Rof is a transcriptional antiterminator, and the version targeted here comes from the cyanobacterium Leptolyngbya. The site is a surface of β-strands and adjoining loops, addressed by a nanobody.

The target sequence is: MQPYQPIRCDLYDELVLLAMRHQSCTIVYQDAAHQKIVLEAQIVDVYSQNKQEFLRLQSGTILRLDTLVQVNQLKFKDGSGDFGNF

The starting nanobody is: QVQLVESGGGLVQAGDSLRLSCAASGRTSSNLAAGWFRQALGKEREFVAVILLNVDFEYYTDSVKGRFTISRDNAKNTVYLQMNSLKPEDTAVYYCARASRNDLQPPSSPDSYDYWGQGTQVTVSS

Here is the predicted structure of the unmutated complex.
Amino acid sequence: MQPYQPIRCDLYDELVLLAMRHQSCTIVYQDAAHQKIVLEAQIVDVYSQNKQEFLRLQSGTILRLDTLVQVNQLKFKDGSGDFGNF
Amino acid sequence: QVQLVESGGGLVQAGDSLRLSCAASGRTSSNLAAGWFRQALGKEREFVAVILLNVDFEYYTDSVKGRFTISRDNAKNTVYLQMNSLKPEDTAVYYCARASRNDLQPPSSPDSYDYWGQGTQVTVSS
Repeated sequence: MQPYQPIRCDLYDELVLLAMRHQSCTIVYQDAAHQKIVLEAQIVDVYSQNKQEFLRLQSGTILRLDTLVQVNQLKFKDGSGDFGNF
Repeated sequence: QVQLVESGGGLVQAGDSLRLSCAASGRTSSNLAAGWFRQALGKEREFVAVILLNVDFEYYTDSVKGRFTISRDNAKNTVYLQMNSLKPEDTAVYYCARASRNDLQPPSSPDSYDYWGQGTQVTVSS
């Protein structure tokens, strides 16, 4: 239920590149229960809907981009689950 | 096939440091993450720390943040736990673990890990 917090544009662009290359990624995100989840998965789409931004995994799983902690070596949050400055 | 051997445990006094090691042997294709867990007498096994083996990510339980550091040496197939400012509450058998699956849901659950060491005792006297 939290309002969407946009990620940096350069991080969005990196996700689009990963999706275009069909690369399997190590993805760390924070779920609704605030637990860290680690996945090895392929991003198949990155898109905007209703002023929010999402990715879809090959499994069909959809993640809102502001739940991401880290994708490969790209850090979205500082690992505590809070947004940080880059 | 991954076999895990912990070492470095012992008896120390409060405030001391110890460094635990976990050496892995066998095939490395199952290496998503390595974790440390601990089990005090009469309690369930609890999460301490996790390190991902293919990217730079570490995560700690709150009670050890700032005191413990997990690290890895991929050339030696070894994961370490540097434990500083030890407290009597840290007394436990420490287990290293490895996850071979494509996900950790969550990394704090022992059920996320496929391989376990035999454990090394750490005893911190006051």

Residues are numbered sequentially along each chain, not by an antibody scheme. Every structure and outcome described here is computed, and none has been tested at the bench.

At the outset, the nanobody's CDR2 lies across target T26, V28, K36 and V38 and reaches Q70, N72 and Q73, with binder N54 hydrogen bonding to target T26 and E40. CDR3 runs along the target strand from Q35 to E40, and L32 of CDR1 rests on target E40. Substitutions are always in the binder, and each candidate is compared with its parent, the best design so far.

The first candidate carries L52F, which enlarges a CDR2 leucine lying against target V38. We would expect binding to be much weaker than the parent's. No reliable bound arrangement emerges, and the rigid ring may be too bulky for the space beside the valine.

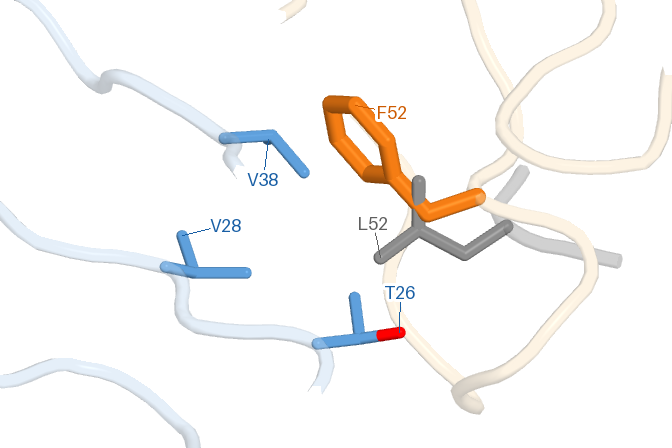
L52F near target T26, V28 and V38, with the old side chain gray, the new one orange and target residues blue. Dashes in these pictures mark polar contacts in a single prediction; the discussion ignores those that don't recur across predictions.

L52G instead removes the side chain that meets target V38. It is predicted to be a large loss for binding. The complex is again uncertain. Glycine probably leaves a cavity and loosens the backbone, so the two results suggest a space fitted to something of leucine's size.

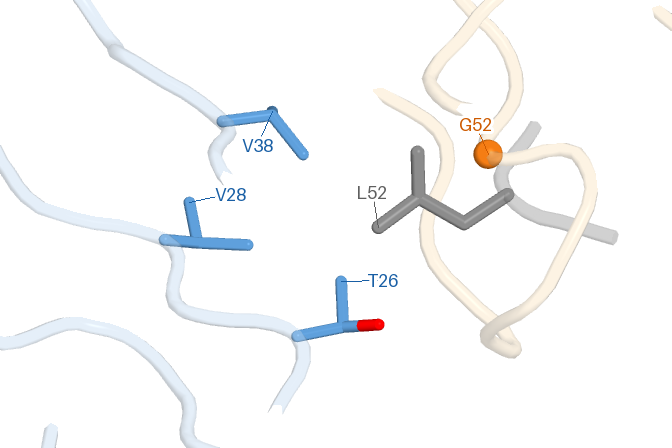
L52G near target T26, V28 and V38.

V55E puts an acid in place of the CDR2 valine that rests on target T26 and N72. Predicted affinity is severely compromised, and the nanobody has no well-defined placement. Although both target residues are polar, a compact nonpolar group can cover them cheaply, whereas a carboxylate would likely shed water without finding a compensating charge.

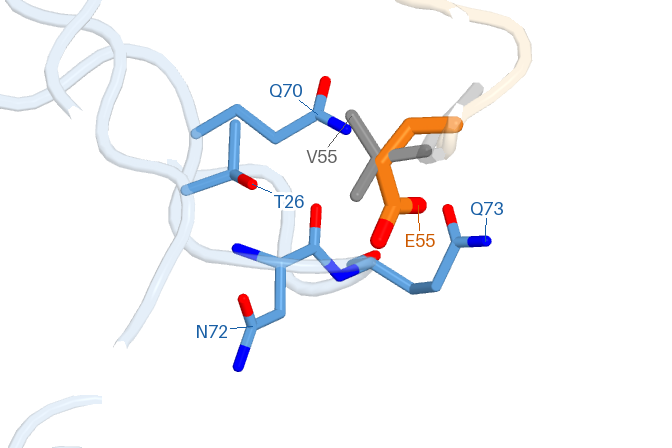
V55E, overlaid on the parent's pose, near target T26, Q70, N72 and Q73.

F57R replaces the CDR2 ring that sits among target V28, K36 and Q70. Binding should be far weaker than the parent's, according to the prediction. No dependable complex forms. Arginine plausibly fails to cover the valine while bringing positive charge close to the lysine.

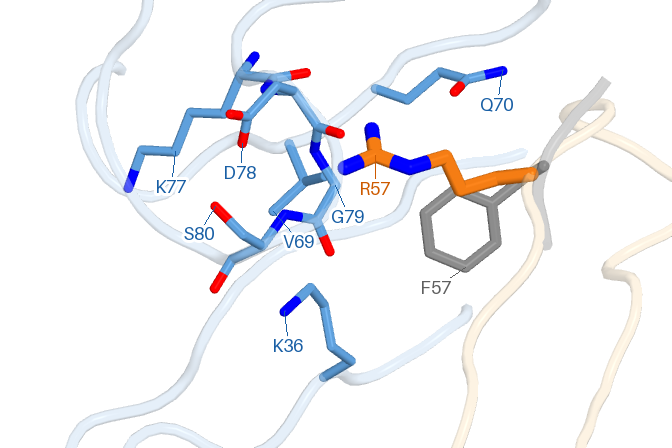
F57R, overlaid on the parent's pose, near target K36, V69, Q70 and D78.

F57M offers the same three target residues a flexible, nonpolar chain. It is modelled as a heavy loss for binding, with the binding mode left unresolved. Hydrophobicity alone appears insufficient here, and shape or rigidity may matter too.

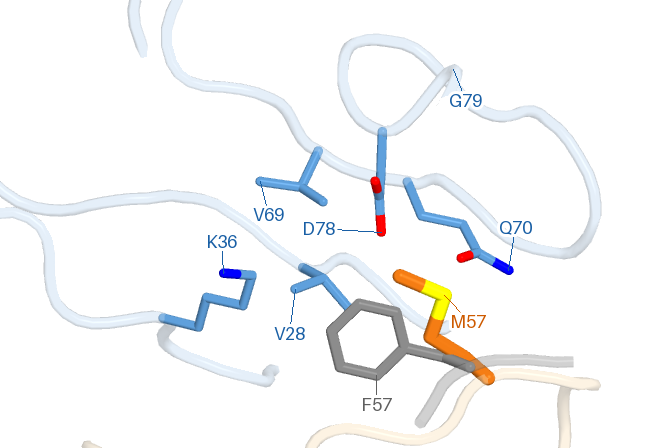
F57M near target V28, K36, V69 and Q70.

P107L alters a CDR3 proline that only grazes target K36 and V38. Predicted affinity improves, and this candidate becomes the parent. L107 forms a backbone hydrogen bond with target K36 and leans on V38. Proline has no amide hydrogen to donate, so replacing it probably lets the loop pair with the target strand at this point. The neighbors adjust: binder L32, L104 and P106 gain contact with target V38, L39 and I37, respectively, while N102 loses its backbone bond to target E40 and L104 lets go of V38.

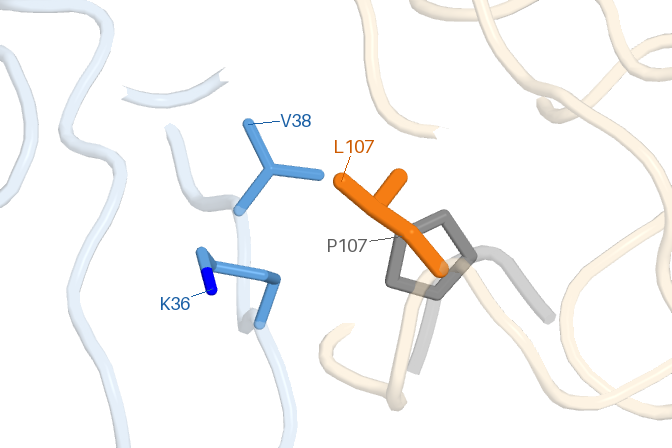
P107L beside target K36 and V38.

The next candidate combines F57L, L104E and L107T. In the parent, F57 touches target V28 and Q70, L104 touches I37 and L39, and L107 holds K36 and V38. We would expect binding on par with the parent's, and the set is not kept. L57 preserves the ring's contacts, E104 hydrogen bonds to target T61, and T107 keeps the backbone pairing while adding a bond to the main chain of target K36. Binder D56, however, loses its bonds to target Q70 and Q73. Gains and losses may cancel, and no substitution can be judged alone.

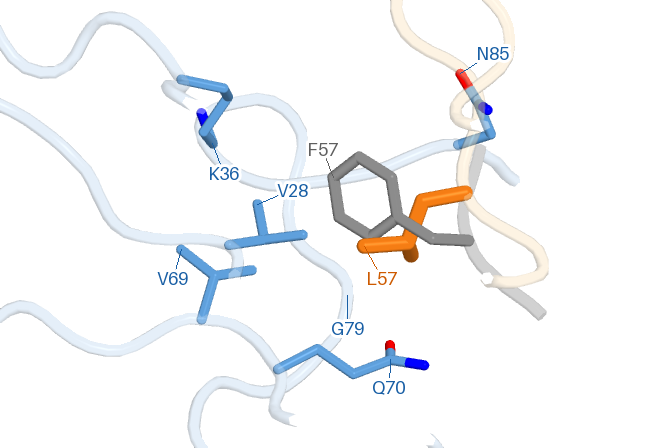
F57L near target V28, K36, V69 and Q70.

P106A trims the CDR3 proline lying against target Q35 and I37. The prediction is a major loss for binding, with no trustworthy docked structure. Alanine may offer too little surface to this stretch of the strand, though without a defined complex the cause is uncertain.

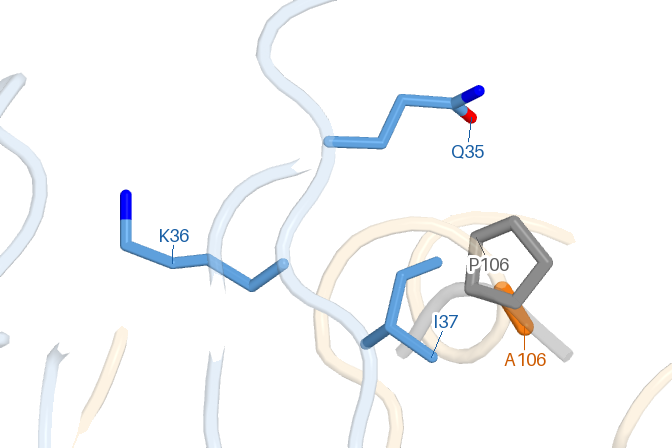
P106A, overlaid on the parent's pose, beside target Q35, K36 and I37.

L104T substitutes a small polar residue for the leucine on target I37 and L39. Computed affinity improves, and T104 joins L107 in the new parent. The threonine only brushes target Y29 and I37, so the contacts do not explain the gain. Its β-branched shape might favor an extended backbone.

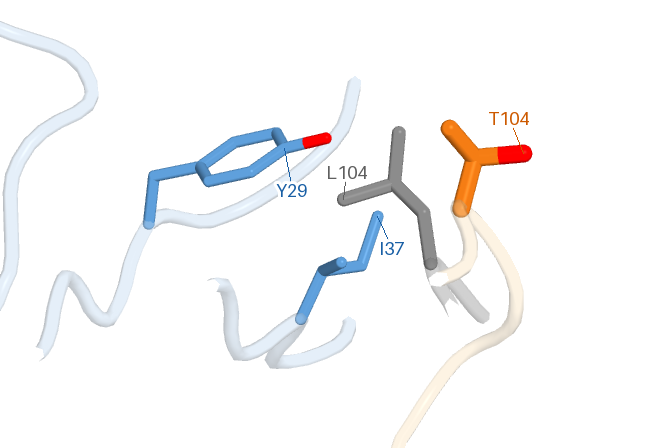
L104T, with the old binder overlaid on the new pose, near target Y29 and I37.

E58T changes a CDR2 glutamate that has no consistent partner on the target. Binding is expected to match the parent's, and the glutamate stays. T58 makes only glancing contact with target G79, as befits a position at the margin of the interface.

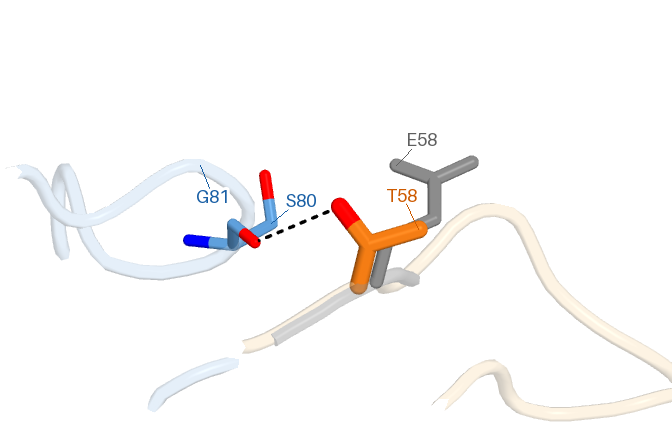
E58T near target S80 and G81.

L107Q makes polar the residue that pairs with the backbone of target K36 and lies against K36 and V38. It is predicted to be a large loss for binding. The backbone bond and the V38 contact survive, but packing against the lysine does not, and binder F57 picks up target V69. Backbone pairing thus seems insufficient: a long polar side chain probably suits this nonpolar patch less well than leucine or the compact threonine.

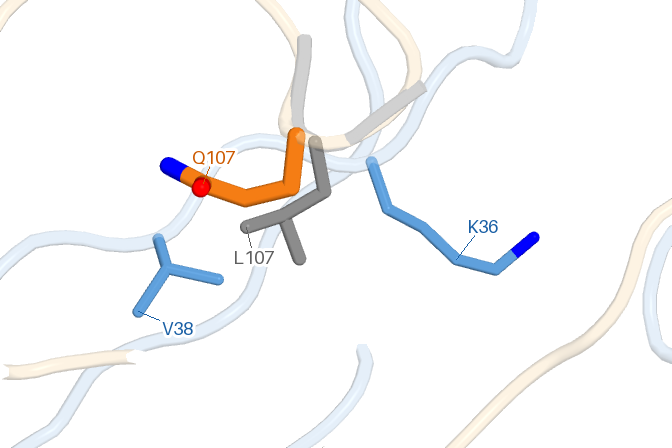
L107Q beside target K36 and V38.

F57M, D103E and L107R come together in one candidate. They replace the ring on target V28, K36 and Q70, an aspartate that skims target I37 through L39, and the leucine on target K36 and V38. Predicted affinity is badly compromised, and no convincing complex results. F57M was damaging alone in an earlier parent and could be enough, while arginine might be repelled by target K36. Nothing separate can be learned about D103E.

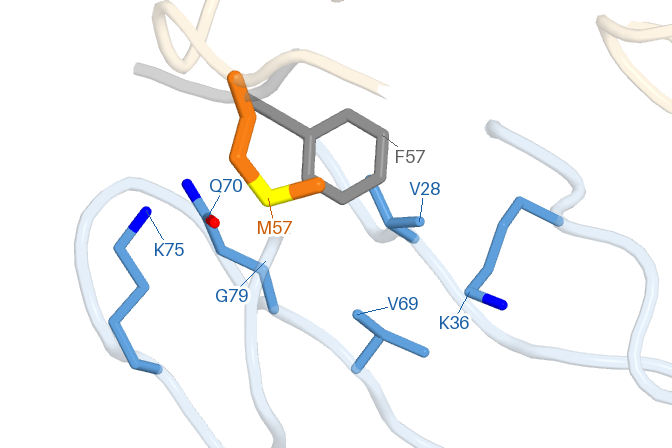
F57M, overlaid on the parent's pose, near target V28, K36, V69 and Q70.

P106N puts an amide in place of the proline, which in this parent touches target Q35. We would expect binding level with the parent's, so proline is retained. N106 settles on target I37, and binder Q105 gains a backbone bond with target V38. The proline ring is therefore dispensable, and asparagine may supply bulk that alanine lacks.

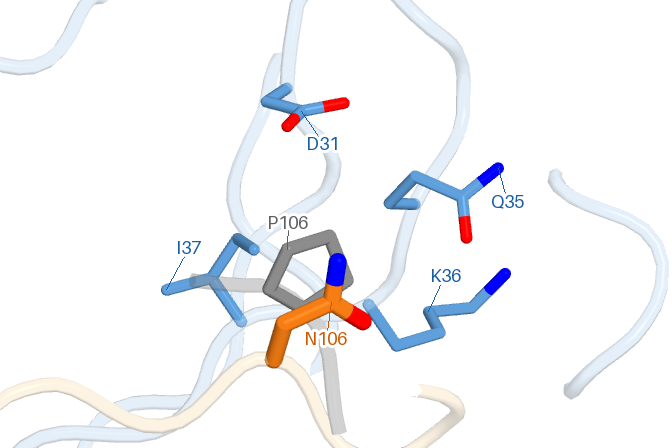
P106N near target D31, Q35, K36 and I37.

Another candidate joins F57Y, Q105W and P106D. The old residues contact, in turn, the target's V28, K36 and Q70 cluster, I37 only lightly, and Q35. The combination is a steep predicted loss for binding. Y57 keeps target V28 and Q70 but trades K36 for V69, W105 pairs with and packs against target V38, and D106 stays on Q35. Binder L107 also loses its packing on target K36. Reduced coverage of that lysine may contribute, but the blame cannot be divided among the substitutions.

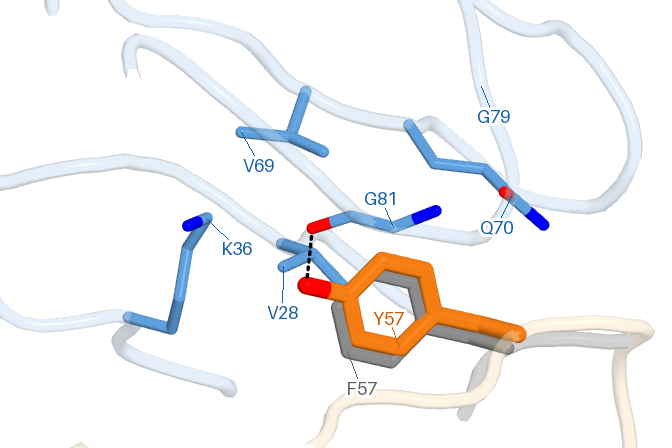
F57Y near target V28, K36, V69 and Q70.

F57V shrinks the ring on target V28, K36 and Q70 to a short, branched group. Computed affinity is compromised, though less than with arginine or methionine. V57 retains only target Q70, and the nanobody shifts: binder D56 loses its hold on target Q70 and Q73, while binder F47 and S108 meet target F86. Valine is probably too short to span the patch and keep CDR2 seated.

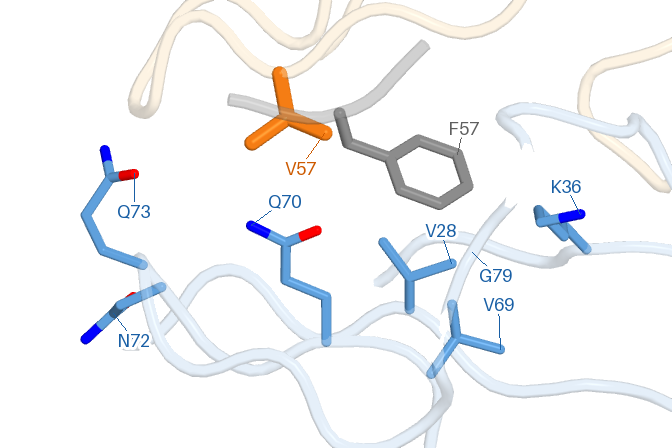
F57V near target V28, K36, Q70 and Q73.

S100A, T104H and Q105L all fall in CDR3. S100 has no regular target contact, T104 brushes target Y29 and I37, and Q105 skims I37. We would expect binding to be stronger than the parent's, and all three are carried forward. H104 hydrogen bonds to target Y29 and packs against Y29 and L39, while L105 lies on target V38. Both form backbone bonds with V38. A100 remains out of contact, and binder P106 and S108 release target Q35. A ring that can both pack and hydrogen bond suits a tyrosine neighbor, and tighter strand pairing plausibly helps, but the gain belongs to the set.

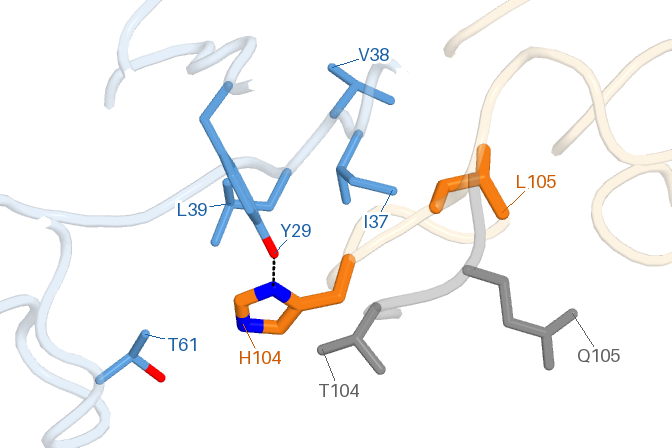
T104H and Q105L near target Y29, I37, V38, L39 and T61.

E58T is now tried in this parent, where the glutamate still lacks a steady target partner. It is predicted to be binding-neutral and is not adopted. T58 makes a backbone bond with target G81, which seems to add little, perhaps because that glycine-rich loop is mobile.

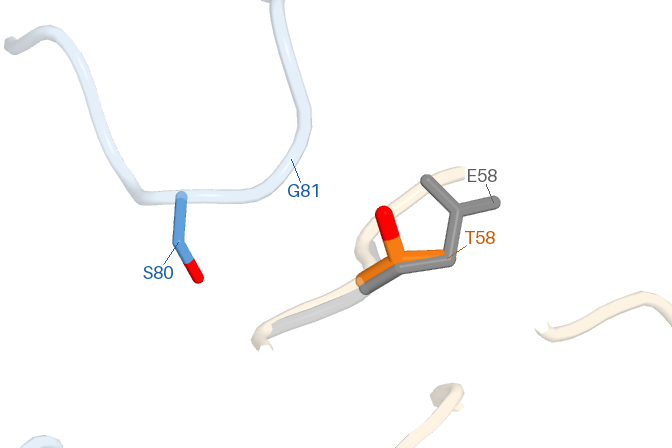
E58T near target S80 and G81.

E58T is then combined with N102G and P106N. In the parent, E58 is unengaged, N102 holds target E40 through packing and hydrogen bonds, including a backbone pair, and P106 rests on target I37. Predicted affinity is essentially unaltered, and the parent stands. T58 finds no lasting partner, G102 merely skims target L39 and E40, N106 keeps I37, and binder S108 regains a hydrogen bond to target Q35. Either N102 contributes less than its contacts suggest, or the other changes offset its removal.

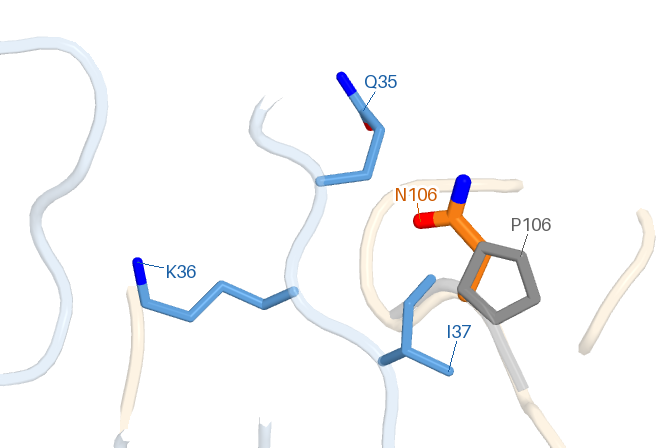
P106N beside target Q35, K36 and I37.

The best design overall carries S100A, L104H, Q105L and P107L. It is predicted to bind far better than the starting nanobody, with a confidently modelled interface.

Its sequence is: QVQLVESGGGLVQAGDSLRLSCAASGRTSSNLAAGWFRQALGKEREFVAVILLNVDFEYYTDSVKGRFTISRDNAKNTVYLQMNSLKPEDTAVYYCARAARNDHLPLSSPDSYDYWGQGTQVTVSS

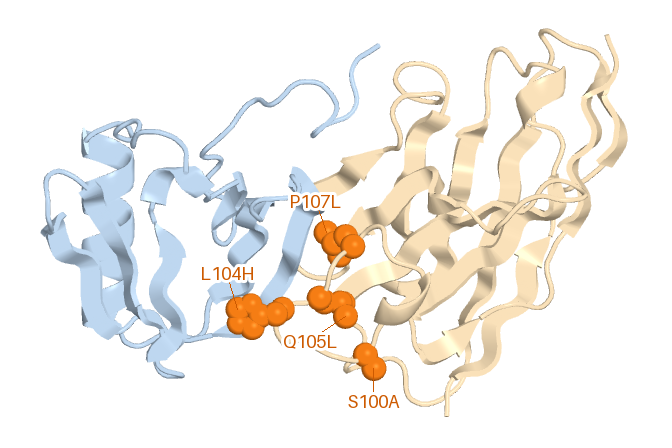
The final complex, with the target pale blue, the binder pale orange and side chains that differ from the start as orange spheres.

On this target, the predictions favor a CDR3 that pairs backbone to backbone with the strand bearing K36, V38 and E40. Binder position 107 does best with leucine, which offers an amide hydrogen and a nonpolar side chain for target K36 and V38. Proline and especially glutamine fare worse there. Histidine at 104, facing target Y29 and L39, and leucine at 105, on target V38, are favored as a set with A100. Position 106 accepts proline or asparagine but not alanine, and position 58 appears to matter little.

In CDR2, the predictions favor keeping the original fit: leucine at 52 on target V38, valine at 55 on target T26 and N72, and phenylalanine at 57 over target V28 and Q70, where leucine is tolerated in one combination. Binder N54 and D56 supply hydrogen bonds around these contacts, though neither is varied. The substitutions to avoid are phenylalanine or glycine at 52, glutamate at 55, and arginine, methionine or valine at 57.